A glutamate on a helix of the target, a MADF domain-containing protein from Obtectomera, lies at the center of the site considered here. Nonpolar side chains lie beside it, with more acidic ones around the rim. The binder is a 126-residue nanobody. All structures and outcomes below are computed predictions, and real binding may differ.

Target sequence: MSTQWSNDRELVFLECYQAEPVLWQAQHEGHKNKNKTHDAWTRISAIMEIPVPDLKKKRDSLMSSYRTYRKKVKDSIHSGASTDEVYKPIWFAYETMDSFLGEGVACNKTINSEQSANN

Starting binder: EVQLVESGGGLVQPGGSLRLSCAASGRSIKFFQMAWYRQAPGKGRELVAGIRPSGRIKYADSVKGRFTISRDNAKNTLYLQMNSLRPEDTAVYYCVADQKVSFNGDYFPLSDFAYWGQGTLVTVSS

Modelled complex:
């Protein structure tokens, strides 16, 4: 394979990705600006030492998996007669991705007050 | 597998400056989250400053504007520049590191750090 990924390297990538809100916050002022998004990917590529195309492929794969798990969680909530049966994903990246992509992130999962990623 | 050795502590007057260094060996710290924790006599350990692989930084409110954390990946070294020191900054300062990056709870929570240096004493004497 052209890029060797491990769970730990994928988590480092997700941390770098989260630090670039322009890439994932639709309301970010630069989200539609090709120069700003290119610069963000270039910064991640420099940190990770992985080419941007490979990073984008990994982003797409992680997002696809996250959406699948999130749907299972949301579907399991519909059985509200018993809350102990809510689906809990065991996928290594779920909690990390949910912390900045999940519903309610602004209220419960924001970690600091100094970073540009505020919700 | 990672060893952390702090240096740069000492006795300084209020208003003075010190620069702490943390030399890492055994592994590259490039993909680690790292931080400085401190423990004053009779107190619990508290976060001073942390830095993530992305370059994102957090400071404790009590040190913002006075302290600067930085990392030199080529030298495998973490730094803390401490300016405008106050008596309440007196503590043992620990360099800490871990590969796991946490997004939950306290940013740079104590439980995330598997590797600890021996500590370096900073005394700010009035």
């Amino acid at each position: 394979m052209s890029t060797q990924w491990s769970n730990d390297r994928e988590l480092v990538f997700l941390e770098c990705y989260q630090a670039e809100p322009v890439l994932w916050q639709a309301q970010h002022e630069g989200h539609k600006n090709k120069n700003k998004t290119h610069d963000a990917w270039t910064r991640i590529s420099a940190i990770m030492e992985i080419p941007v195309p490979d990073l984008k492929k990994k982003r797409d794969s992680l997002m696809s998996s996250y959406r699948t798990y999130r749907k299972k969680v949301k579907d399991s909530i519909h059985s509200g007669a018993s809350t102990d049966e809510v689906y809990k994903p065991i996928w290594f990246a779920y909690e990390t991705m949910d912390s900045f992509l999940g519903e309610g992130v602004a209220c419960n999962k924001t970690i600091n007050s100094e970073q540009s990623a505020n919700n | 597998e990672v060893q952390l050795v702090e240096s740069g502590g000492g006795l300084v007057q209020p208003g003075g400056s010190l620069r702490l260094s943390c030399a890492a060996s055994g592994r590259s710290i490039k993909f680690f989250q790292m931080a400085w924790y401190r423990q004053a006599p009779g107190k619990g350990r508290e976060l001073v400053a942390g830095i993530r692989p992305s370059g994102r930084i957090k400071y404790a409110d009590s040190v913002k504007g006075r302290f600067t954390i930085s990392r030199d990946n080529a030298k495998n070294t973490l730094y803390l520049q401490m300016n405008s020191l106050r008596p309440e900054d007196t503590a043992v300062y620990y360099c800490v590191a871990d590969q796991k990056v946490s997004f939950n709870g306290d940013y740079f929570p104590l439980s995330d750090f598997a590797y600890w240096g021996q500590g370096t004493l900073v005394t700010v004497s009035s």

Numbering is sequential along each chain and follows no antibody scheme. The glutamate is target E15, which the binder meets with R52, S54 and R56 of its CDR2 loop and V101 and F103 of CDR3. Binder P53 rests on target V12, while in CDR1, F31 covers target R9 and V12 and K30 pairs with target E49. Each step makes replacements in the working design, the best binder so far, and is judged against it.

## Step 1: F31Q and S54L

Binder F31 lies against target R9 and V12. S54 hydrogen-bonds to target E15 through both backbone and side chain, and touches target C16. With F31Q and S54L, the binder is predicted to bind far less strongly. No reliable pose emerges, and the starting design stays. Losing an aromatic face, losing a hydroxyl, or both could be responsible.

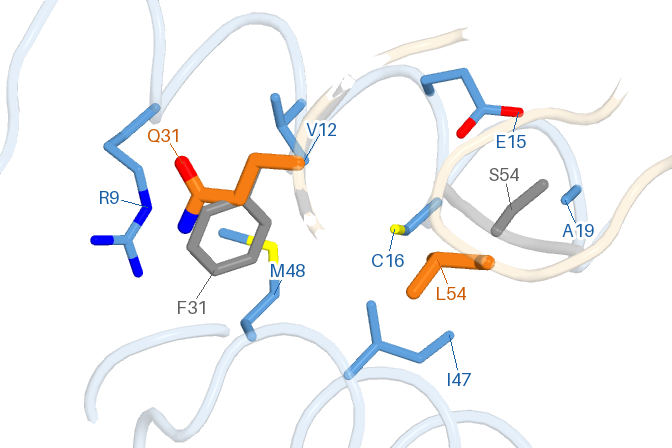
S54L and F31Q on the earlier pose, with old side chains gray, new ones orange, and target residues including R9, V12, E15 and C16 blue. Throughout, dashed lines are the polar contacts of just the one model drawn; a bond that most other predictions lack is treated as absent in the text.

## Step 2: R56T

Binder R56 forms a salt bridge with target E15, hydrogen-bonds to Q18 and lies on A19. Per the model, R56T probably enhances recognition, and it enters the working design. Threonine only grazes target E15 and A19, so the contacts do not explain the gain.

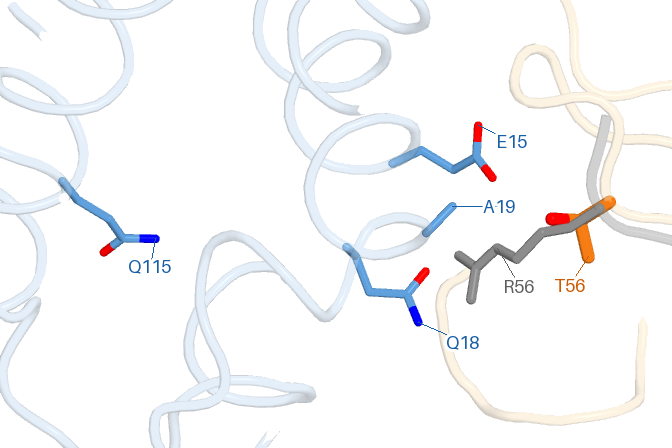
R56T beside target E15, Q18 and A19.

## Step 3: K30N and F103K

Binder K30 makes a salt bridge with target E49, and F103 now sits against target L14, E15, T96 and F100. The prediction flags K30N with F103K for a possible large loss of affinity. The variant has no dependable placement and is set aside. A charge in a largely nonpolar patch is a plausible cost, though asparagine also gives up the ion pair.

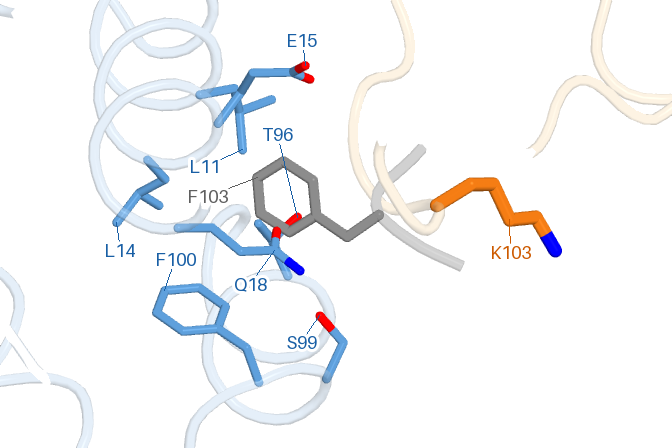
F103K among target L14, E15, T96 and F100.

## Step 4: T56E

Binder T56 is only just in contact with target E15 and A19. T56E leaves the nanobody a far weaker predicted binder, so threonine stays. The model cannot settle on a pose. The likely cause is repulsion between the new carboxylate and target E15.

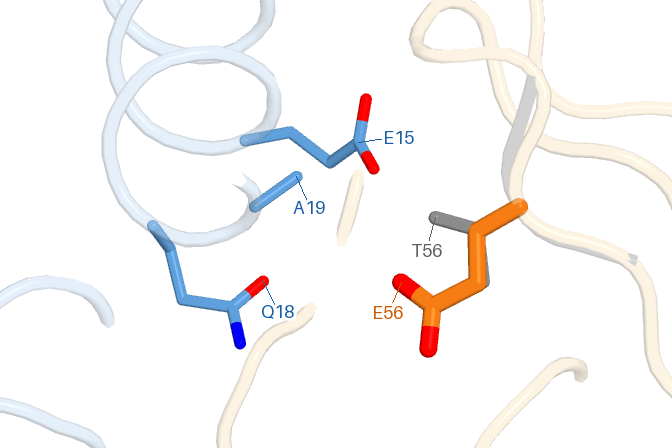
T56E on the earlier pose, near target E15, Q18 and A19.

## Step 5: S54K and F103D

S54K replaces the serine bonded to target E15, and F103D the ring against target L14, T96 and F100. The computed effect on binding is strongly unfavorable, and neither is kept. No convincing complex forms. Lysine may be too long for the serine's place despite its complementary charge, and aspartate brings another acid toward target E15.

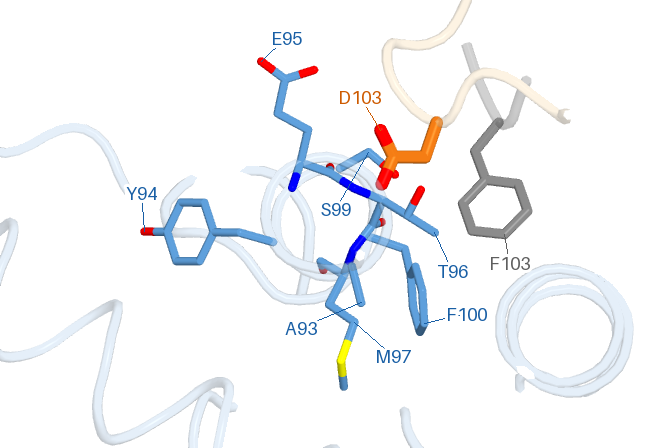
F103D on the earlier pose, near target E95, T96, S99 and F100.

## Step 6: K30R and T56I

Binder K30 pairs with target E49, while T56 skims target E15 and A19. If given K30R and T56I, the binder is expected to bind less strongly, so the working design stands. Arginine keeps the salt bridge and isoleucine rests on target A19, but the pose shifts: binder V101 leaves target E15, and binder F103 leaves target F100. These losses in CDR3 may outweigh the local fit.

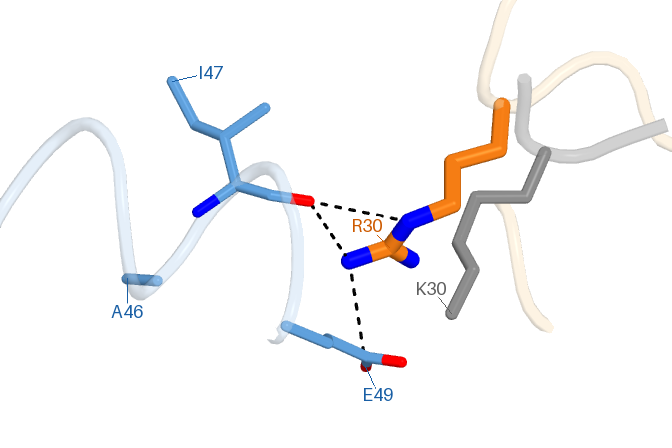
K30R beside target A46, I47 and E49.

## Step 7: F31L and S54T

Binder F31 covers target R9, V12 and M48, and S54 holds target E15. In the model, F31L with S54T probably impairs recognition severely. The pair yields no trustworthy pose and is dropped. Both replacements look conservative, but leucine lacks the flat ring and threonine adds a methyl that may crowd the site.

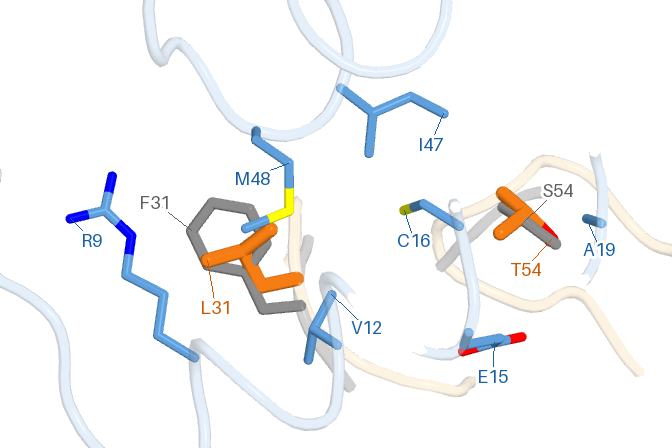
S54T and F31L with target R9, V12, E15, C16 and M48.

## Step 8: R52K and F103I

Binder R52 leans on target E15, and F103 on target L14, E15, T96 and F100. For R52K with F103I, the prediction signals a possible affinity gain, and both are carried forward. Lysine still touches target E15. Isoleucine keeps target E15, T96 and F100 and exchanges L14 for Q18. A compact hydrophobic group may fit this patch better, though the two replacements cannot be credited separately.

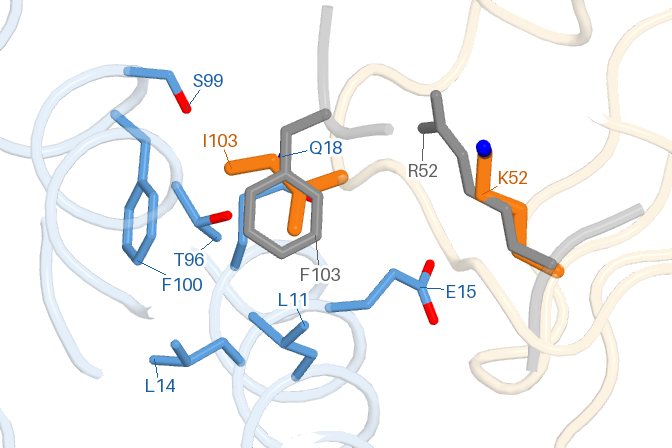
F103I and R52K with target L14, E15, Q18, T96 and F100.

## Step 9: S54R and I103N

Binder S54 bonds to target E15, and I103 nestles among target E15, Q18, T96 and F100. S54R and I103N make a much weaker binder in the model, and are discarded. No pose is assigned with confidence. Arginine may be too bulky, while asparagine, though close to isoleucine in size, is a poor partner for nonpolar surface.

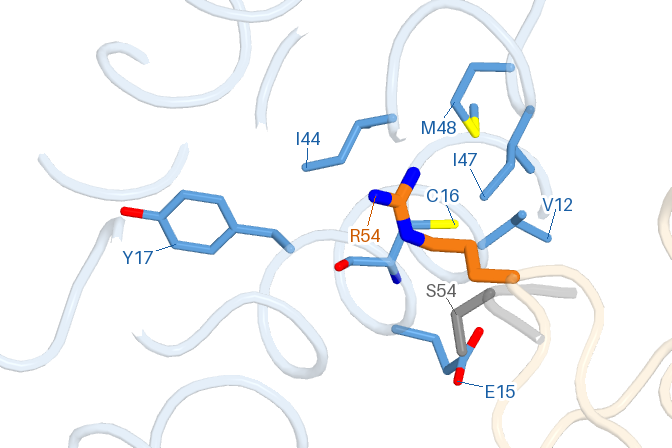
S54R on the earlier pose, near target V12, E15, C16 and I47.

## Step 10: F31M and P53K

Binder F31 and P53 both rest on target V12, with F31 also reaching target R9 and M48. The predicted effect of F31M with P53K is highly unfavorable, and the working design is unchanged. The binder finds no clear position. Two rigid rings become flexible chains, one of them charged, which may undo the packing around target V12.

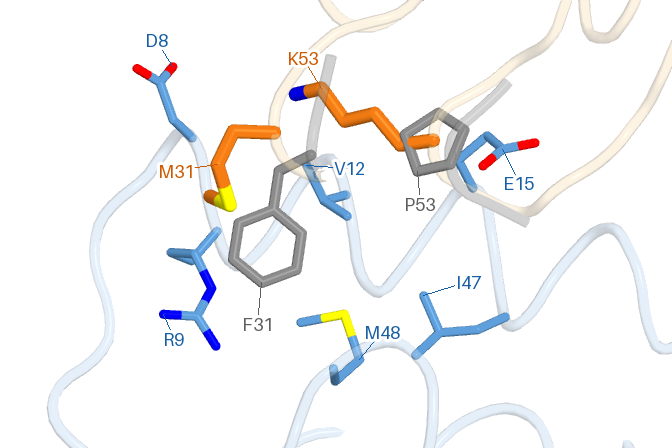
P53K and F31M on the earlier pose, near target D8, R9, V12 and M48.

## Step 11: K52R and F113D

Binder K52 touches target E15, whereas F113 in CDR3 has no lasting contact with the target. With K52R and F113D, the binder is predicted to bind more strongly, and this becomes the working design. The restored arginine lies on target E15 as lysine did, and D113 makes no steady contact either. The contacts leave the gain unexplained.

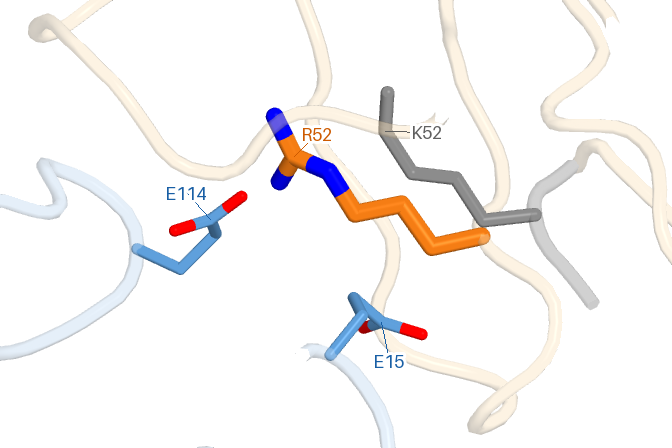
K52R with target E15 and E114.

## Step 12: N104P and D106F

In CDR3, N104 brushes target E95, T96 and S99, and D106 has no regular partner on the target. According to the model, N104P with D106F probably harms recognition greatly, and neither is retained. Proline meets target Q18 and T96, while phenylalanine finds no steady contact. The pose moves, and binder I103 loses target E15, Q18 and F100. Proline's constrained backbone may reshape the loop, although D106F could contribute.

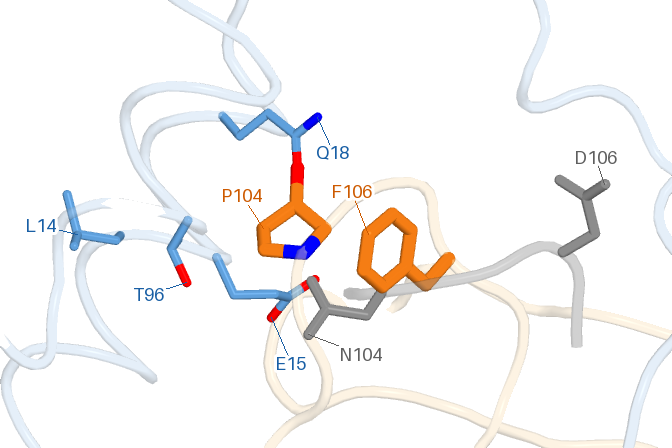
N104P and D106F near target L14, E15, Q18 and T96, with the old binder laid onto the new pose.

## Step 13: T56R

T56R returns arginine to where threonine lightly touches target E15 and A19. The prediction suggests little change in affinity, and T56 stays. Arginine regains its salt bridge to target E15, its hydrogen bond to Q18 and its contact with A19, to no evident benefit. Threonine's advantage in step 2 may therefore depend on the rest of the sequence.

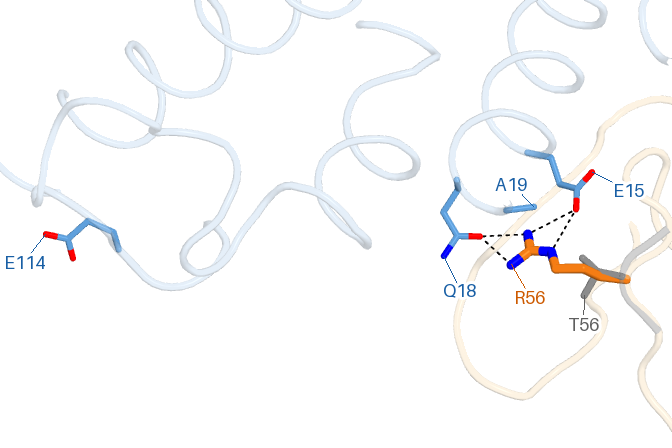
T56R beside target E15, Q18 and A19.

## Step 14: F31Y and I57W

Binder F31 lies on target R9, V12 and M48, and I57 in CDR2 makes no persistent contact. F31Y and I57W leave a weaker predicted binder and are not adopted. Tyrosine keeps the packing and adds hydrogen bonds to target E49 and the M48 backbone. Tryptophan reaches target Q115 and A117, and binder T56 gains a hydrogen bond to target E15. These additions do not account for the loss, though stripping water from polar groups can cost more than new bonds repay.

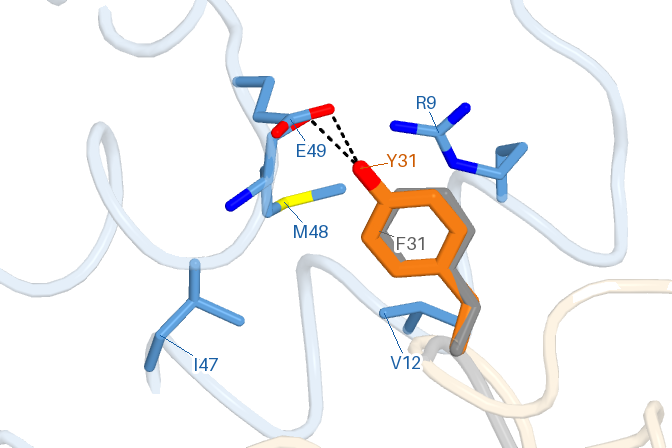
F31Y with target R9, V12, M48 and E49.

## Step 15: P53I and S54T

Binder P53 sits on target V12, and its neighbor S54 on target E15 and C16. The modelled effect of P53I with S54T is sharply unfavorable, so both original residues remain. No credible pose results. Adjacent beta-branched residues may distort the turn that presents its backbone to target E15.

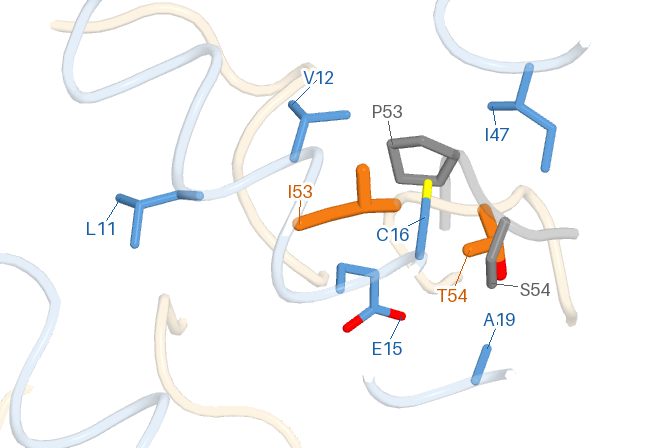
S54T and P53I with target V12, E15 and C16.

## Step 16: T56R and N104S

Binder T56 has glancing contact with target E15 and A19, as N104 does with target E95, T96 and S99. With T56R and N104S, the binder is expected to bind about as strongly, and the working design holds. Arginine again engages target E15, Q18 and A19, while serine makes no steady contact. Comparison with step 13 suggests that the light contacts of binder N104 matter little.

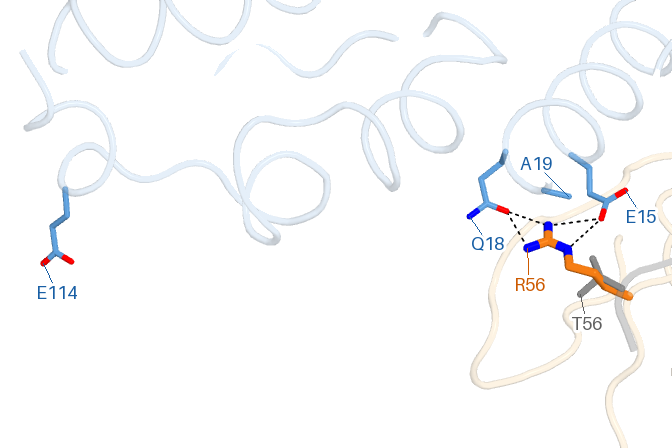
T56R with target E15, Q18, A19 and E114.

## Step 17: S54H

Binder S54, bonded to target E15 and close against C16, is here replaced alone. Per the model, S54H probably impairs recognition severely, and serine is kept. The variant has no well-defined pose. Histidine can form hydrogen bonds, but its ring probably cannot fit where the small hydroxyl meets the glutamate.

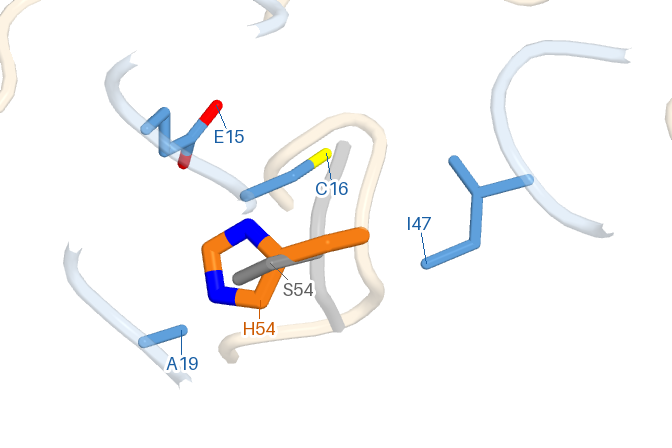
S54H beside target E15, C16, A19 and I47.

## Step 18: S54H and V101Y

S54H again replaces the serine at target E15, now joined by V101Y in CDR3, where valine touches target V12 and E15. The prediction points to a large affinity loss, and the pair is rejected. No secure pose appears. Since S54H alone does comparable harm, little can be said of tyrosine except that it offers no rescue.

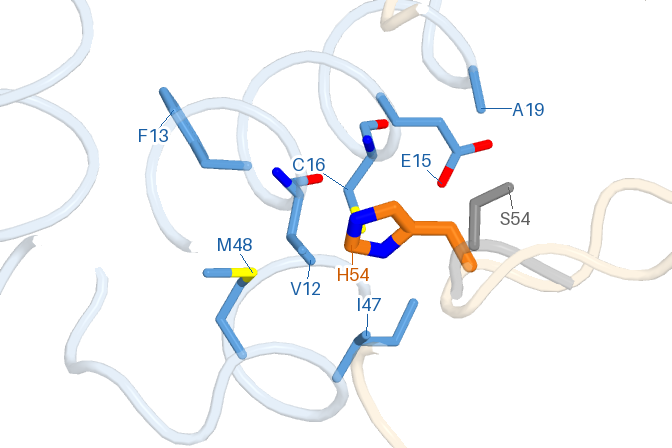
S54H on the earlier pose, near target V12, E15, C16 and A19.

## The resulting design

The best design overall is the working design from step 11: EVQLVESGGGLVQPGGSLRLSCAASGRSIKFFQMAWYRQAPGKGRELVAGIRPSGTIKYADSVKGRFTISRDNAKNTLYLQMNSLRPEDTAVYYCVADQKVSINGDYFPLSDDAYWGQGTLVTVSS

It differs from the start by R56T, F103I and F113D and ranks far above it in predicted binding, with moderate confidence in the modelled interface. Binder Q99 and K100 also touch target D8 in this complex, Q99 with a hydrogen bond.

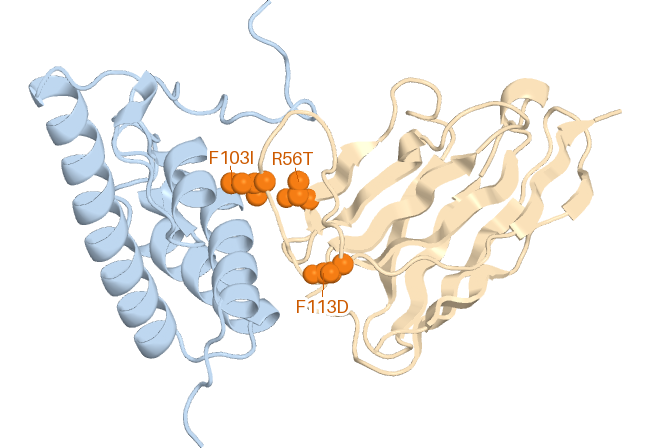
The whole final complex, with the target pale blue, the binder pale orange and the side chains that differ from the start as orange spheres.

## What the target asks of a binder

The predictions favor a close fit around target E15, with a small serine at binder position 54 supplying hydrogen bonds and arginine or lysine at 52 alongside. Every variant lacking that serine fares far worse, although only histidine is tested alone. Position 56 accepts threonine or arginine, so a salt bridge there appears optional.

Around this center they favor nonpolar side chains: binder F31, P53 and V101 over target V12, and isoleucine or phenylalanine at 103 against target T96 and F100. Binder K30 pairs with target E49 at the rim. These preferences rest on paired replacements and are less certain individually.

The predictions argue against an acid at binder position 56 and added bulk at 54, and more tentatively against polar or charged groups at 103 and changes that draw CDR3 off its patch. Extra hydrogen bonds and contacts do not by themselves bring stronger predicted binding.